# Fitting an antibody to an archaeal single-stranded DNA-binding protein

The site posed a problem of mixed chemistry: lysines and arginines lay among acidic groups, exposed strand backbone and nonpolar patches. A binder had to pair charges, satisfy hydrogen bonds and cover hydrophobic surface at once.

The target was an archaeal single-stranded DNA-binding protein: MKKNKQEYETNETLVVVEERVGNTPEKKFRAGAVSATVWANRGQNQQGEPTEYKTISLERNYTDKEGKWQSTNSFRVNDLPKAKLVLEKAYEFLVLSA

The starting binder was an antibody Fv: VH: EVQLQESGAELMKPGASVKISCKATGYTFLEYYIEWIKQRPGHSLEWIGEILPGLGDTYYNEKVKGKVTFTADASSNTAYMQLSSLTSEDSAVYYCARLEGGEAYWGQGTTLTVSS VL: DIELTQSPATLSVTPGDSVSLSCRASQSIRQFLHWYQQKSHESPRLLIKYASQLDSGIPSRFSGSGSGTDFTLSINSVETEDFGVYFCQQDFSQALTFGGGTKLDIK

Structure prediction before any mutation:
């Protein structure tokens, strides 16, 4: 396991959590080459209390000239209906499962 | 409860076409891709492609060039896969599946036998 | 397309043995790797999602590890009900792919 150092704030002060590993996917919603991934992250506040917070990444996958799959955060007009769908599903997952 | 119910087994002759159905219940049909997967006897699972019924969006494995066509009928919550110009290499079990969001729901499989 | 190479092709064990199955991707797929079990004449059953997360209802003797290109499914103390074929599957790319499978046989 690679050592991953993440520094996250919970609105007070910065706390370095040396025992954190990398982010964990919770759910990935797909619409063609577009995806929205909900990530589960862990941190600590200044009192040392464990915290959990979610982040969402929105990506578009494509193949490069060598046929290798790559990701980008740039979208074209024709990608937008799919981006809307996956963001709506991610939002519903986050608020309805709370 | 999410369920995918496929049509029954098919016995076909070479050169014919066949249409396999996949009826979805228990979730919002228009919002999730239906994946189609082929499994020949003694072989691994082979992804054929997918359809997103709500947008009519389809994506096919490069290897199925012109062999398959996906459609969906929102009024019956049913996805379809049509295979054309059948050969013995098309003899397999065909699954429909919903494989998104860390969830997996599989149809029971449709056995297609192509023989002369 | 992203190739998934599983090894070994066949693994013969006695119930109670512990085993590890390998899946290697032709490029990084991060954690977007899932493991399935398929018994004779049945549809595949999801075991592990996102490389290491046990699906609901799956016995704790199953575990998964790895990220990037190298992934492992482990079964601690194989039971008779575990014999079958195991597949890995990635959904990093739009084109989904499956590994060739590892058959787990009784010795």
């Amino acid at each position: 396991m690679k050592k991953n150092k993440q520094e996250y704030e919970t609105n007070e002060t910065l706390v370095v959590v040396e025992e954190r590993v990398g982010n964990t996917p919770e759910k990935k919603f797909r619409a063609g080459a577009v995806s929205a991934t909900v990530w589960a992250n862990r941190g600590q506040n200044q009192q040392g209390e464990p915290t959990e917070y979610k982040t969402i990444s929105l990506e578009r996958n494509y193949t490069d000239k060598e046929g290798k799959w790559q990701s980008t955060n740039s979208f074209r007009v024709n990608d937008l209906p799919k981006a809307k769908l996956v963001l709506e599903k991610a939002y519903e997952f986050l608020v309805l499962s709370a | 409860e999410v369920q995918l119910q496929e049509s029954g087994a098919e016995l076909m002759k070479p050169g014919a076409s066949v249409k396999i159905s996949c009826k979805a219940t228990g979730y919002t049909f228009l919002e999730y891709y239906i994946e189609w997967i082929k499994q020949r006897p003694g072989h691994s699972l082979e992804w054929i492609g997918e359809i997103l019924p709500g947008l009519g969006d389809t994506y096919y494995n490069e290897k199925v060039k012109g062999k398959v066509t996906f459609t969906a009928d929102a009024s019956s919550n049913t996805a379809y896969m049509q295979l054309s110009s059948l050969t013995s290499e098309d003899s397999a079990v065909y699954y429909c599946a919903r494989l998104e969001g860390g969830e997996a729901y599989w149809g029971q499989g449709t056995t297609l036998t192509v023989s002369s | 397309d992203i190739e998934l190479t599983q090894s070994p092709a066949t693994l013969s064990v006695t119930p109670g043995d512990s085993v590890s199955l390998s899946c290697r991707a032709s490029q990084s797929i991060r954690q977007f790797l899932h493991w399935y079990q398929q018994k004779s004449h049945e549809s595949p059953r999801l075991l592990i999602k996102y490389a290491s997360q046990l699906d609901s209802g799956i016995p704790s003797r199953f575990s998964g590890s790895g990220s990037g290109t190298d992934f492992t499914l482990s079964i601690n103390s194989v039971e008779t009900e575990d014999f079958g074929v195991y597949f890995c599957q990635q959904d990093f790319s739009q084109a989904l792919t499956f590994g060739g499978g590892t058959k787990l046989d009784i010795k």

None of these binders was made or assayed; all structures and binding effects were computed. Binder residues are marked HC (heavy chain) or LC (light chain) and numbered sequentially along each chain; unmarked residues are the target's. Each step modified the reference, meaning the best design so far.

## HC Glu31Lys, HC Gly54Leu, LC Asp91Glu

These substitutions modified the binder, and its predicted affinity rose. In CDR-H1, HC Lys31 replaced a like-charge approach to Glu92 with a salt bridge to Glu88. Both it and HC Leu54 packed against helical Leu85, while the longer LC Glu91 reached Arg30. Any could have helped, and all entered the reference.

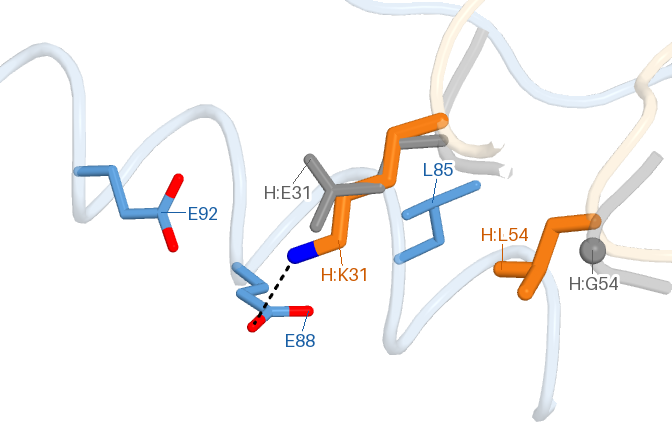
HC Glu31Lys and HC Gly54Leu near Leu85, Glu88 and Glu92, with old side chains gray, new ones orange and target residues blue. Each close-up shows one of several predicted models, with close polar atoms joined by dashes; the text counts only contacts that most of the models share.

## HC Tyr33Phe, HC Glu100Ser, LC Phe32Leu

With these in place, the modelled target was engaged far worse than by the reference. HC Phe33 lacked the hydroxyl for bonding to the Gly32 backbone. HC Ser100, in CDR-H3, gave up the Lys89 salt bridge and Arg30 backbone bond, and LC Leu32 lost Thr37 and Trp39.

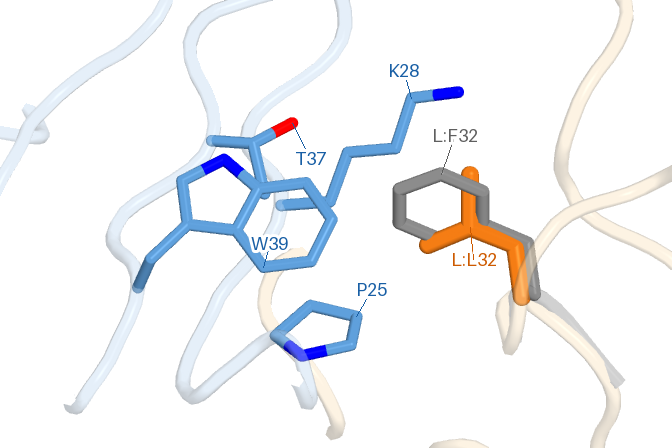
LC Phe32Leu beside Pro25, Lys28, Thr37 and Trp39.

## LC Phe32Leu, LC Tyr50Phe, LC Ser52Tyr

This variant was predicted to bind worse. LC Leu32, in CDR-L1, retained only Lys28. LC Phe50 still lay along the strand but lost its hydrogen bond to the Lys28 backbone, and LC Tyr52 found no lasting partner.

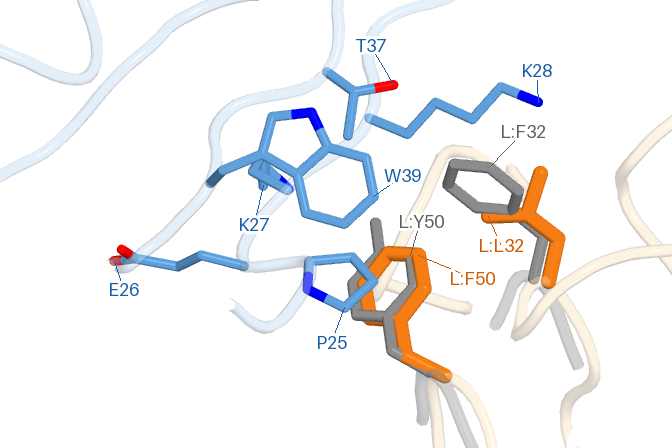
LC Tyr50Phe and LC Phe32Leu with Pro25 through Lys28, Thr37 and Trp39.

## HC Tyr33Lys, HC Gly101Ile, LC Ser93Thr

Owing to these substitutions, the computed interaction was severely undermined. HC Lys33 put positive charge beside Arg30, a likely repulsion. HC Ile101 lost the backbone bond that glycine had made to Lys27, whereas LC Thr93 stayed against Trp69.

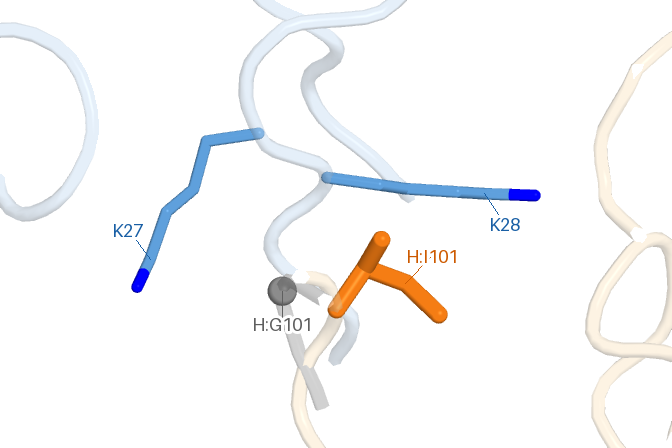
HC Gly101Ile beside Lys27 and Lys28.

## LC Tyr50Arg, LC Ser52Trp, LC Ser93Asp

For this variant, the predicted strength of binding shrank. In CDR-L2, LC Arg50 bonded to the Pro25 and Glu26 backbone but abandoned Lys27 and Lys28. LC Trp52 reached Thr24 and LC Asp93 hydrogen-bonded to Trp69, apparently without compensating.

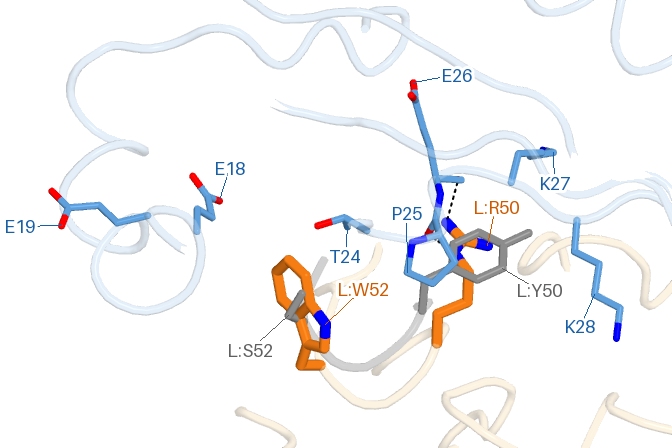
LC Tyr50Arg and LC Ser52Trp with Glu18, Glu19 and Thr24 through Lys28.

## LC Ser93Ala

Through LC Ser93Ala the binder lost a CDR-L3 hydroxyl, and its predicted affinity held steady. Alanine rested on Trp69 as serine had, suggesting that the hydroxyl was dispensable. The reference kept serine.

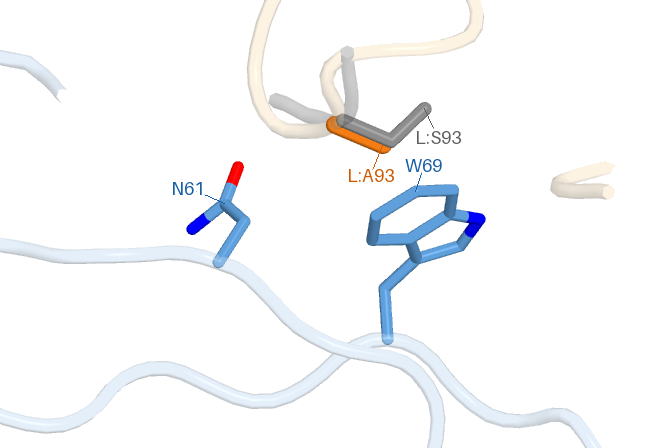
LC Ser93Ala near Asn61 and Trp69.

## HC Asp57Leu, LC Ser93Ala, LC Ala95Thr

With these in place, the target was predicted to be engaged better, and all three were carried forward. In CDR-H2, HC Leu57 gave up a salt bridge to Lys82 but still packed against it and reached Ala31. LC Ala93 stayed on Trp69, which LC Thr95, like its predecessor, only grazed. Nonpolar coverage by the leucine was a plausible but unisolated cause.

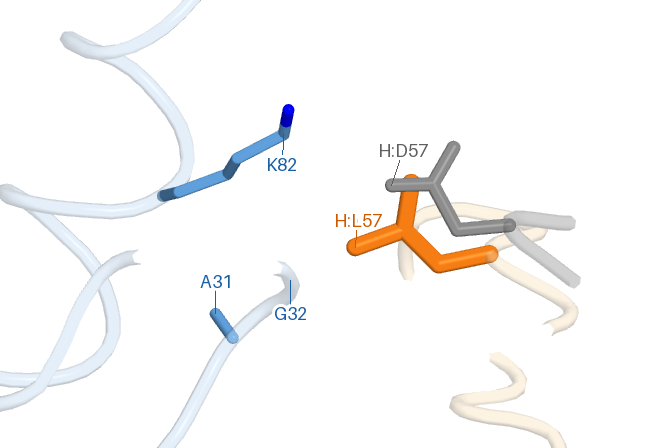
HC Asp57Leu with Ala31, Gly32 and Lys82.

## HC Leu54Glu, HC Leu55Arg, HC Gly101Asp

This variant bound far worse in the model. HC Asp101 kept its backbone bonds and added packing on Lys27 and Phe29. However, charged HC Glu54 and HC Arg55 largely withdrew from the helix, where the leucines had covered Lys82 and Leu85, probably sacrificing hydrophobic burial.

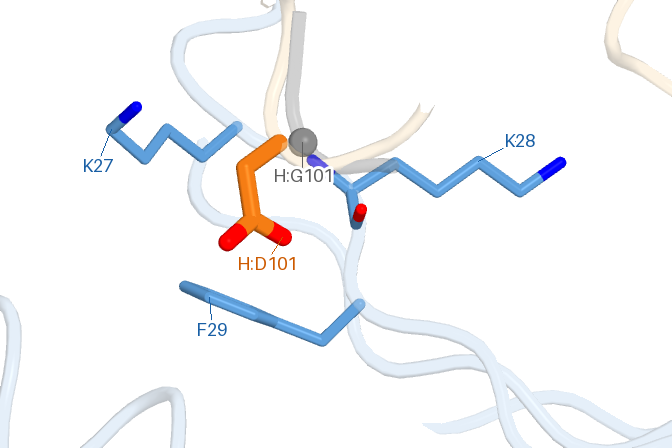
HC Gly101Asp with Lys27, Lys28 and Phe29.

## HC Leu57Met, HC Gly101Gln, LC Ala93Ile

Under these substitutions, the computed interaction was essentially undisturbed, and the reference stayed. HC Gln101 preserved the backbone bonds and packed on Lys27 and Phe29, so glycine was not obligatory. LC Ile93 added Asn61, but HC Met57 lost Ala31 and HC Lys31 lost its salt bridges; gains and losses may have cancelled.

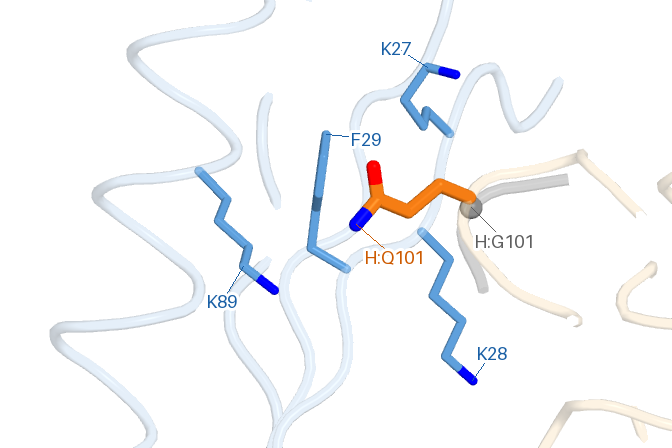
HC Gly101Gln with Lys27, Lys28, Phe29 and Lys89.

## HC Leu57Gln, LC Arg30Val, LC Tyr50His

For this variant, predicted binding weakened. Polar HC Gln57 left Ala31 and scarcely reached Lys82. LC Val30 forfeited the Glu59 salt bridge and most contact with Trp39, while the smaller LC His50 held only Pro25.

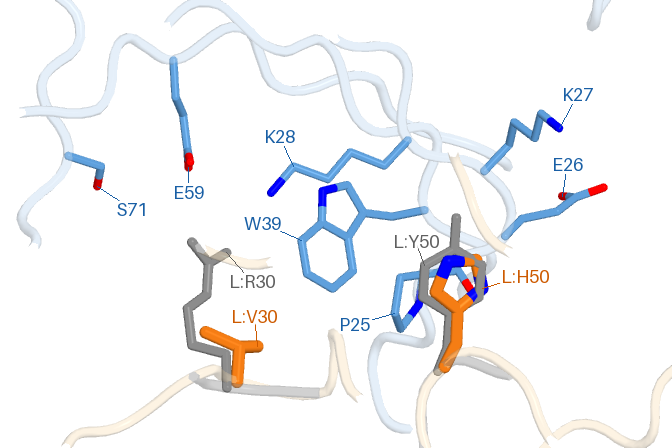
LC Tyr50His and LC Arg30Val with Pro25 through Lys28, Trp39, Glu59 and Ser71.

## HC Tyr32Trp, HC Tyr33Phe, HC Gly101Tyr

These aromatic substitutions altered the binder, and its predicted affinity fell sharply. HC Trp32 left Lys89, and HC Phe33 lost Arg30 and the Gly32 bond. HC Tyr101 packed on Lys27 but lost the backbone bonds to Lys27 and Lys28, perhaps because its ring displaced the loop.

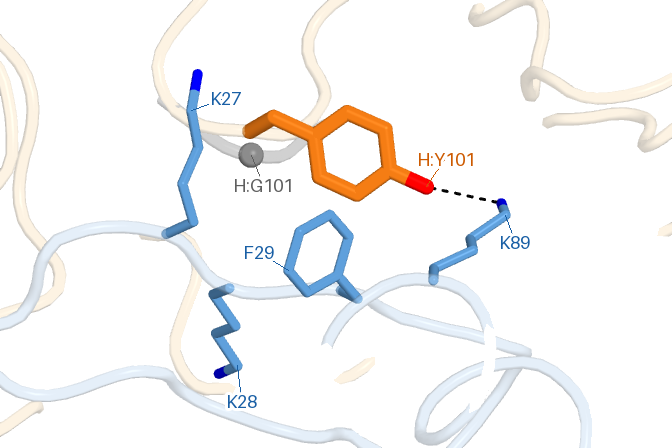
HC Gly101Tyr near Lys27, Lys28, Phe29 and Lys89.

## LC Glu91Gln

With LC Glu91Gln in place, the modelled target was engaged less well. The backbone bond to Lys28 survived, but the neutral amide could not form the Arg30 salt bridge. Since the side chains are similar in size, this pointed to charge as what mattered.

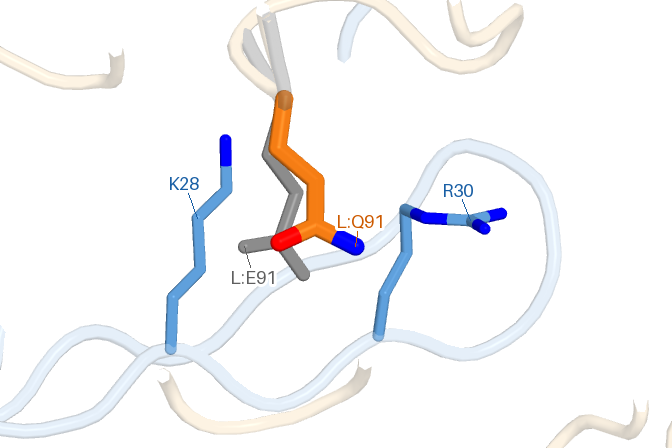
LC Glu91Gln beside Lys28 and Arg30.

## HC Glu50Arg, HC Glu103Lys, LC Leu96Tyr

This variant was expected to bind worse. HC Arg50 turned a salt bridge with Arg30 into a like-charge encounter, and the bridges from HC Glu35 and LC Glu91 vanished too. HC Lys103 gave up pairing with Lys27, and LC Tyr96 made no stable contact. Disruption of the acidic cluster around Arg30 was a likely cause.

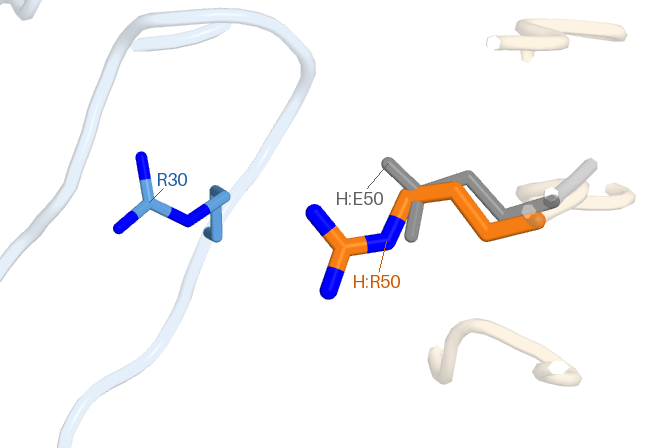
HC Glu50Arg near Arg30.

## HC Leu52Phe, LC Arg30Tyr, LC Gln94Glu

Due to these substitutions, the predicted interaction was badly undermined. HC Phe52 shifted from Ala31 to Leu85, and LC Tyr30 lost Glu59 and Trp39. LC Glu94 kept its packing on Gly32, Ala33 and Trp69, though possibly at the cost of burying a charge. The contacts did not clearly explain so large a drop.

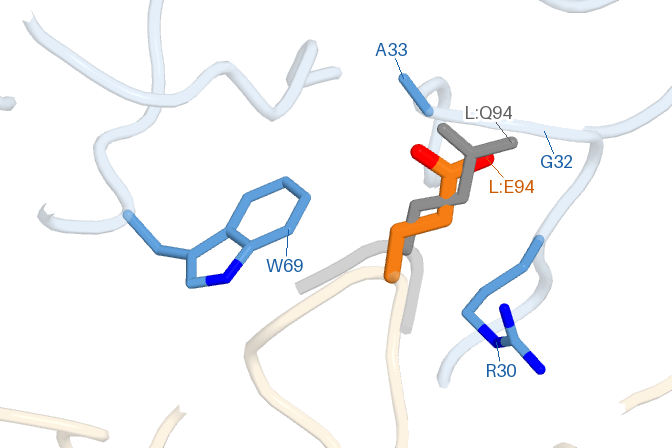
LC Gln94Glu with Arg30, Gly32, Ala33 and Trp69.

## LC Gln27Leu, LC Phe32Ile, LC Leu96Asp

For this variant, the computed strength of binding shrank greatly. LC Ile32 retained only Pro25, suggesting that aliphatic side chains could not span the ring's footprint. LC Leu27 lost Lys68 and the Trp69 backbone bond. LC Asp96 found no partner, and LC Glu91 lost its bridge to Arg30.

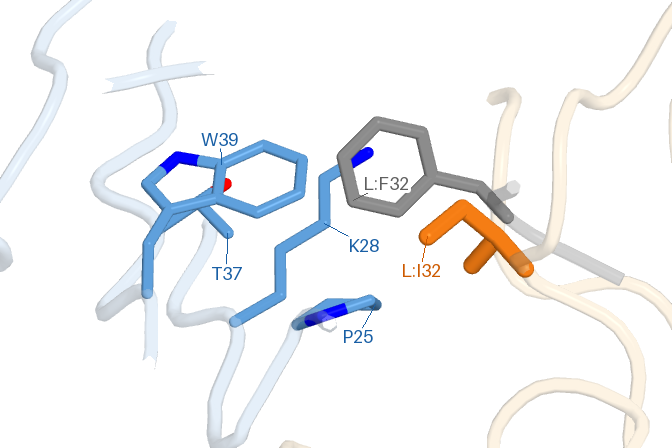
LC Phe32Ile with Pro25, Lys28, Thr37 and Trp39.

## HC Tyr33Asn

HC Tyr33Asn alone modified the binder, and its predicted affinity rose, making this the reference. Tyrosine had packed on Arg30 and Ala31 and bonded to the Gly32 backbone; asparagine bonded to the Arg30 backbone instead. HC Leu99 and LC Glu91 also gained contact with Arg30, although HC Glu103 lost its bridge to Lys27. A small, neutral amide may have let the loops settle closer around the arginine.

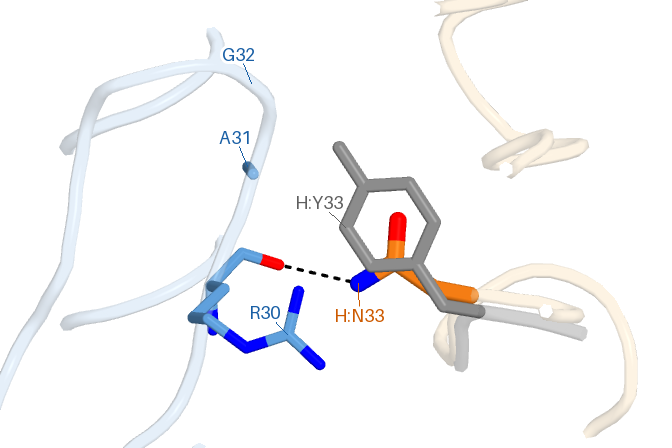
HC Tyr33Asn beside Arg30, Ala31 and Gly32.

## LC Arg30Gly

With LC Arg30Gly in place, the target was predicted to be engaged about as well as by the reference, which was retained. The Glu59 salt bridge disappeared without replacement, so it apparently contributed little.

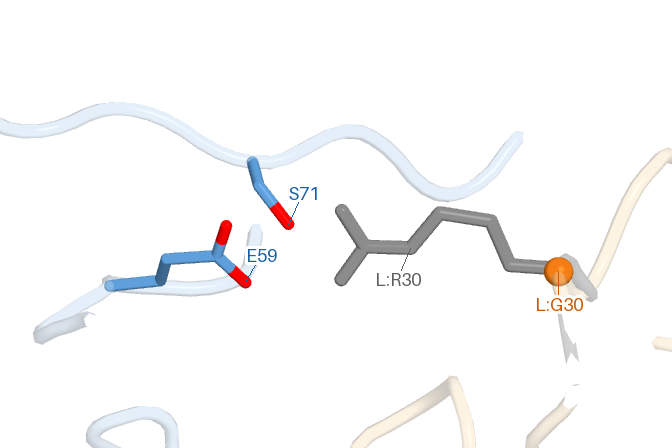
LC Arg30Gly near Glu59 and Ser71.

## HC Tyr32Asp, LC Tyr50Lys, LC Phe92Leu

This variant bound worse in the model. HC Asp32 traded packing on Lys89 for a salt bridge. LC Lys50 bonded to the Glu26 backbone but lost Lys27 and Lys28, and LC Leu92 left Trp69. The lost aromatic packing probably outweighed the new polar contacts.

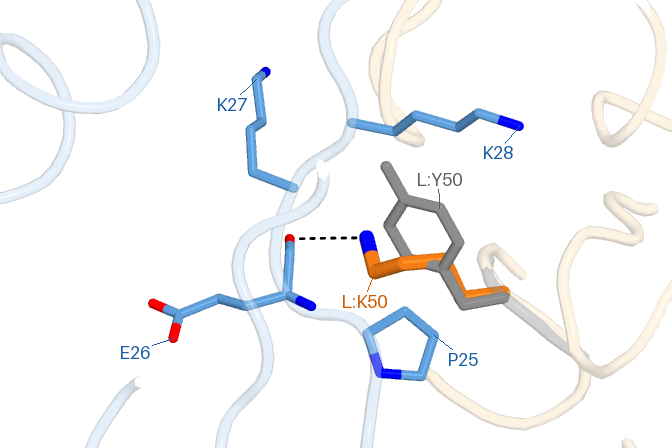
LC Tyr50Lys beside Pro25, Glu26, Lys27 and Lys28.

## What the predictions favored

The best design came from the HC Tyr33Asn step and also carried HC Glu31Lys, HC Gly54Leu, HC Asp57Leu, LC Asp91Glu, LC Ser93Ala and LC Ala95Thr. Its interface was confidently modelled, and its predicted binding far exceeded that of the start.

Its sequence was: VH: EVQLQESGAELMKPGASVKISCKATGYTFLKYNIEWIKQRPGHSLEWIGEILPLLGLTYYNEKVKGKVTFTADASSNTAYMQLSSLTSEDSAVYYCARLEGGEAYWGQGTTLTVSS VL: DIELTQSPATLSVTPGDSVSLSCRASQSIRQFLHWYQQKSHESPRLLIKYASQLDSGIPSRFSGSGSGTDFTLSINSVETEDFGVYFCQQEFAQTLTFGGGTKLDIK

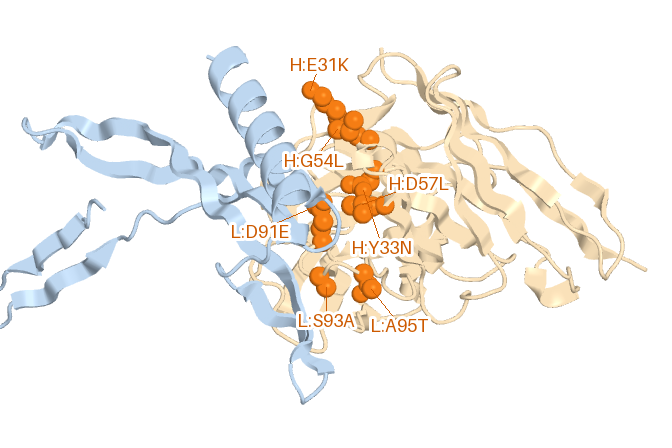
The final complex, with the target pale blue, the binder pale orange and side chains differing from the start as orange spheres.

The predictions favored surrounding Arg30 with acids at HC Glu35, HC Glu50 and LC Glu91, and bonding to its backbone through HC Asn33 and HC Glu100. Along the helix, they favored CDR-H2 leucines over Lys82 and Leu85, HC Lys31 facing Glu88 and Glu92, and HC Glu100 paired with Lys89. Aromatic LC Phe32 and LC Tyr50 suited the surface around Pro25 and Lys28, as LC Phe92 suited Trp69, though only combined substitutions tested them. LC positions 30 and 93 were more permissive.

The changes to avoid, on these predictions, were positive charge beside Arg30, neutralizing LC Glu91, charged residues over Leu85, replacing LC Phe32 or LC Tyr50, and side chains at HC position 101 that broke its backbone bonds to the strand.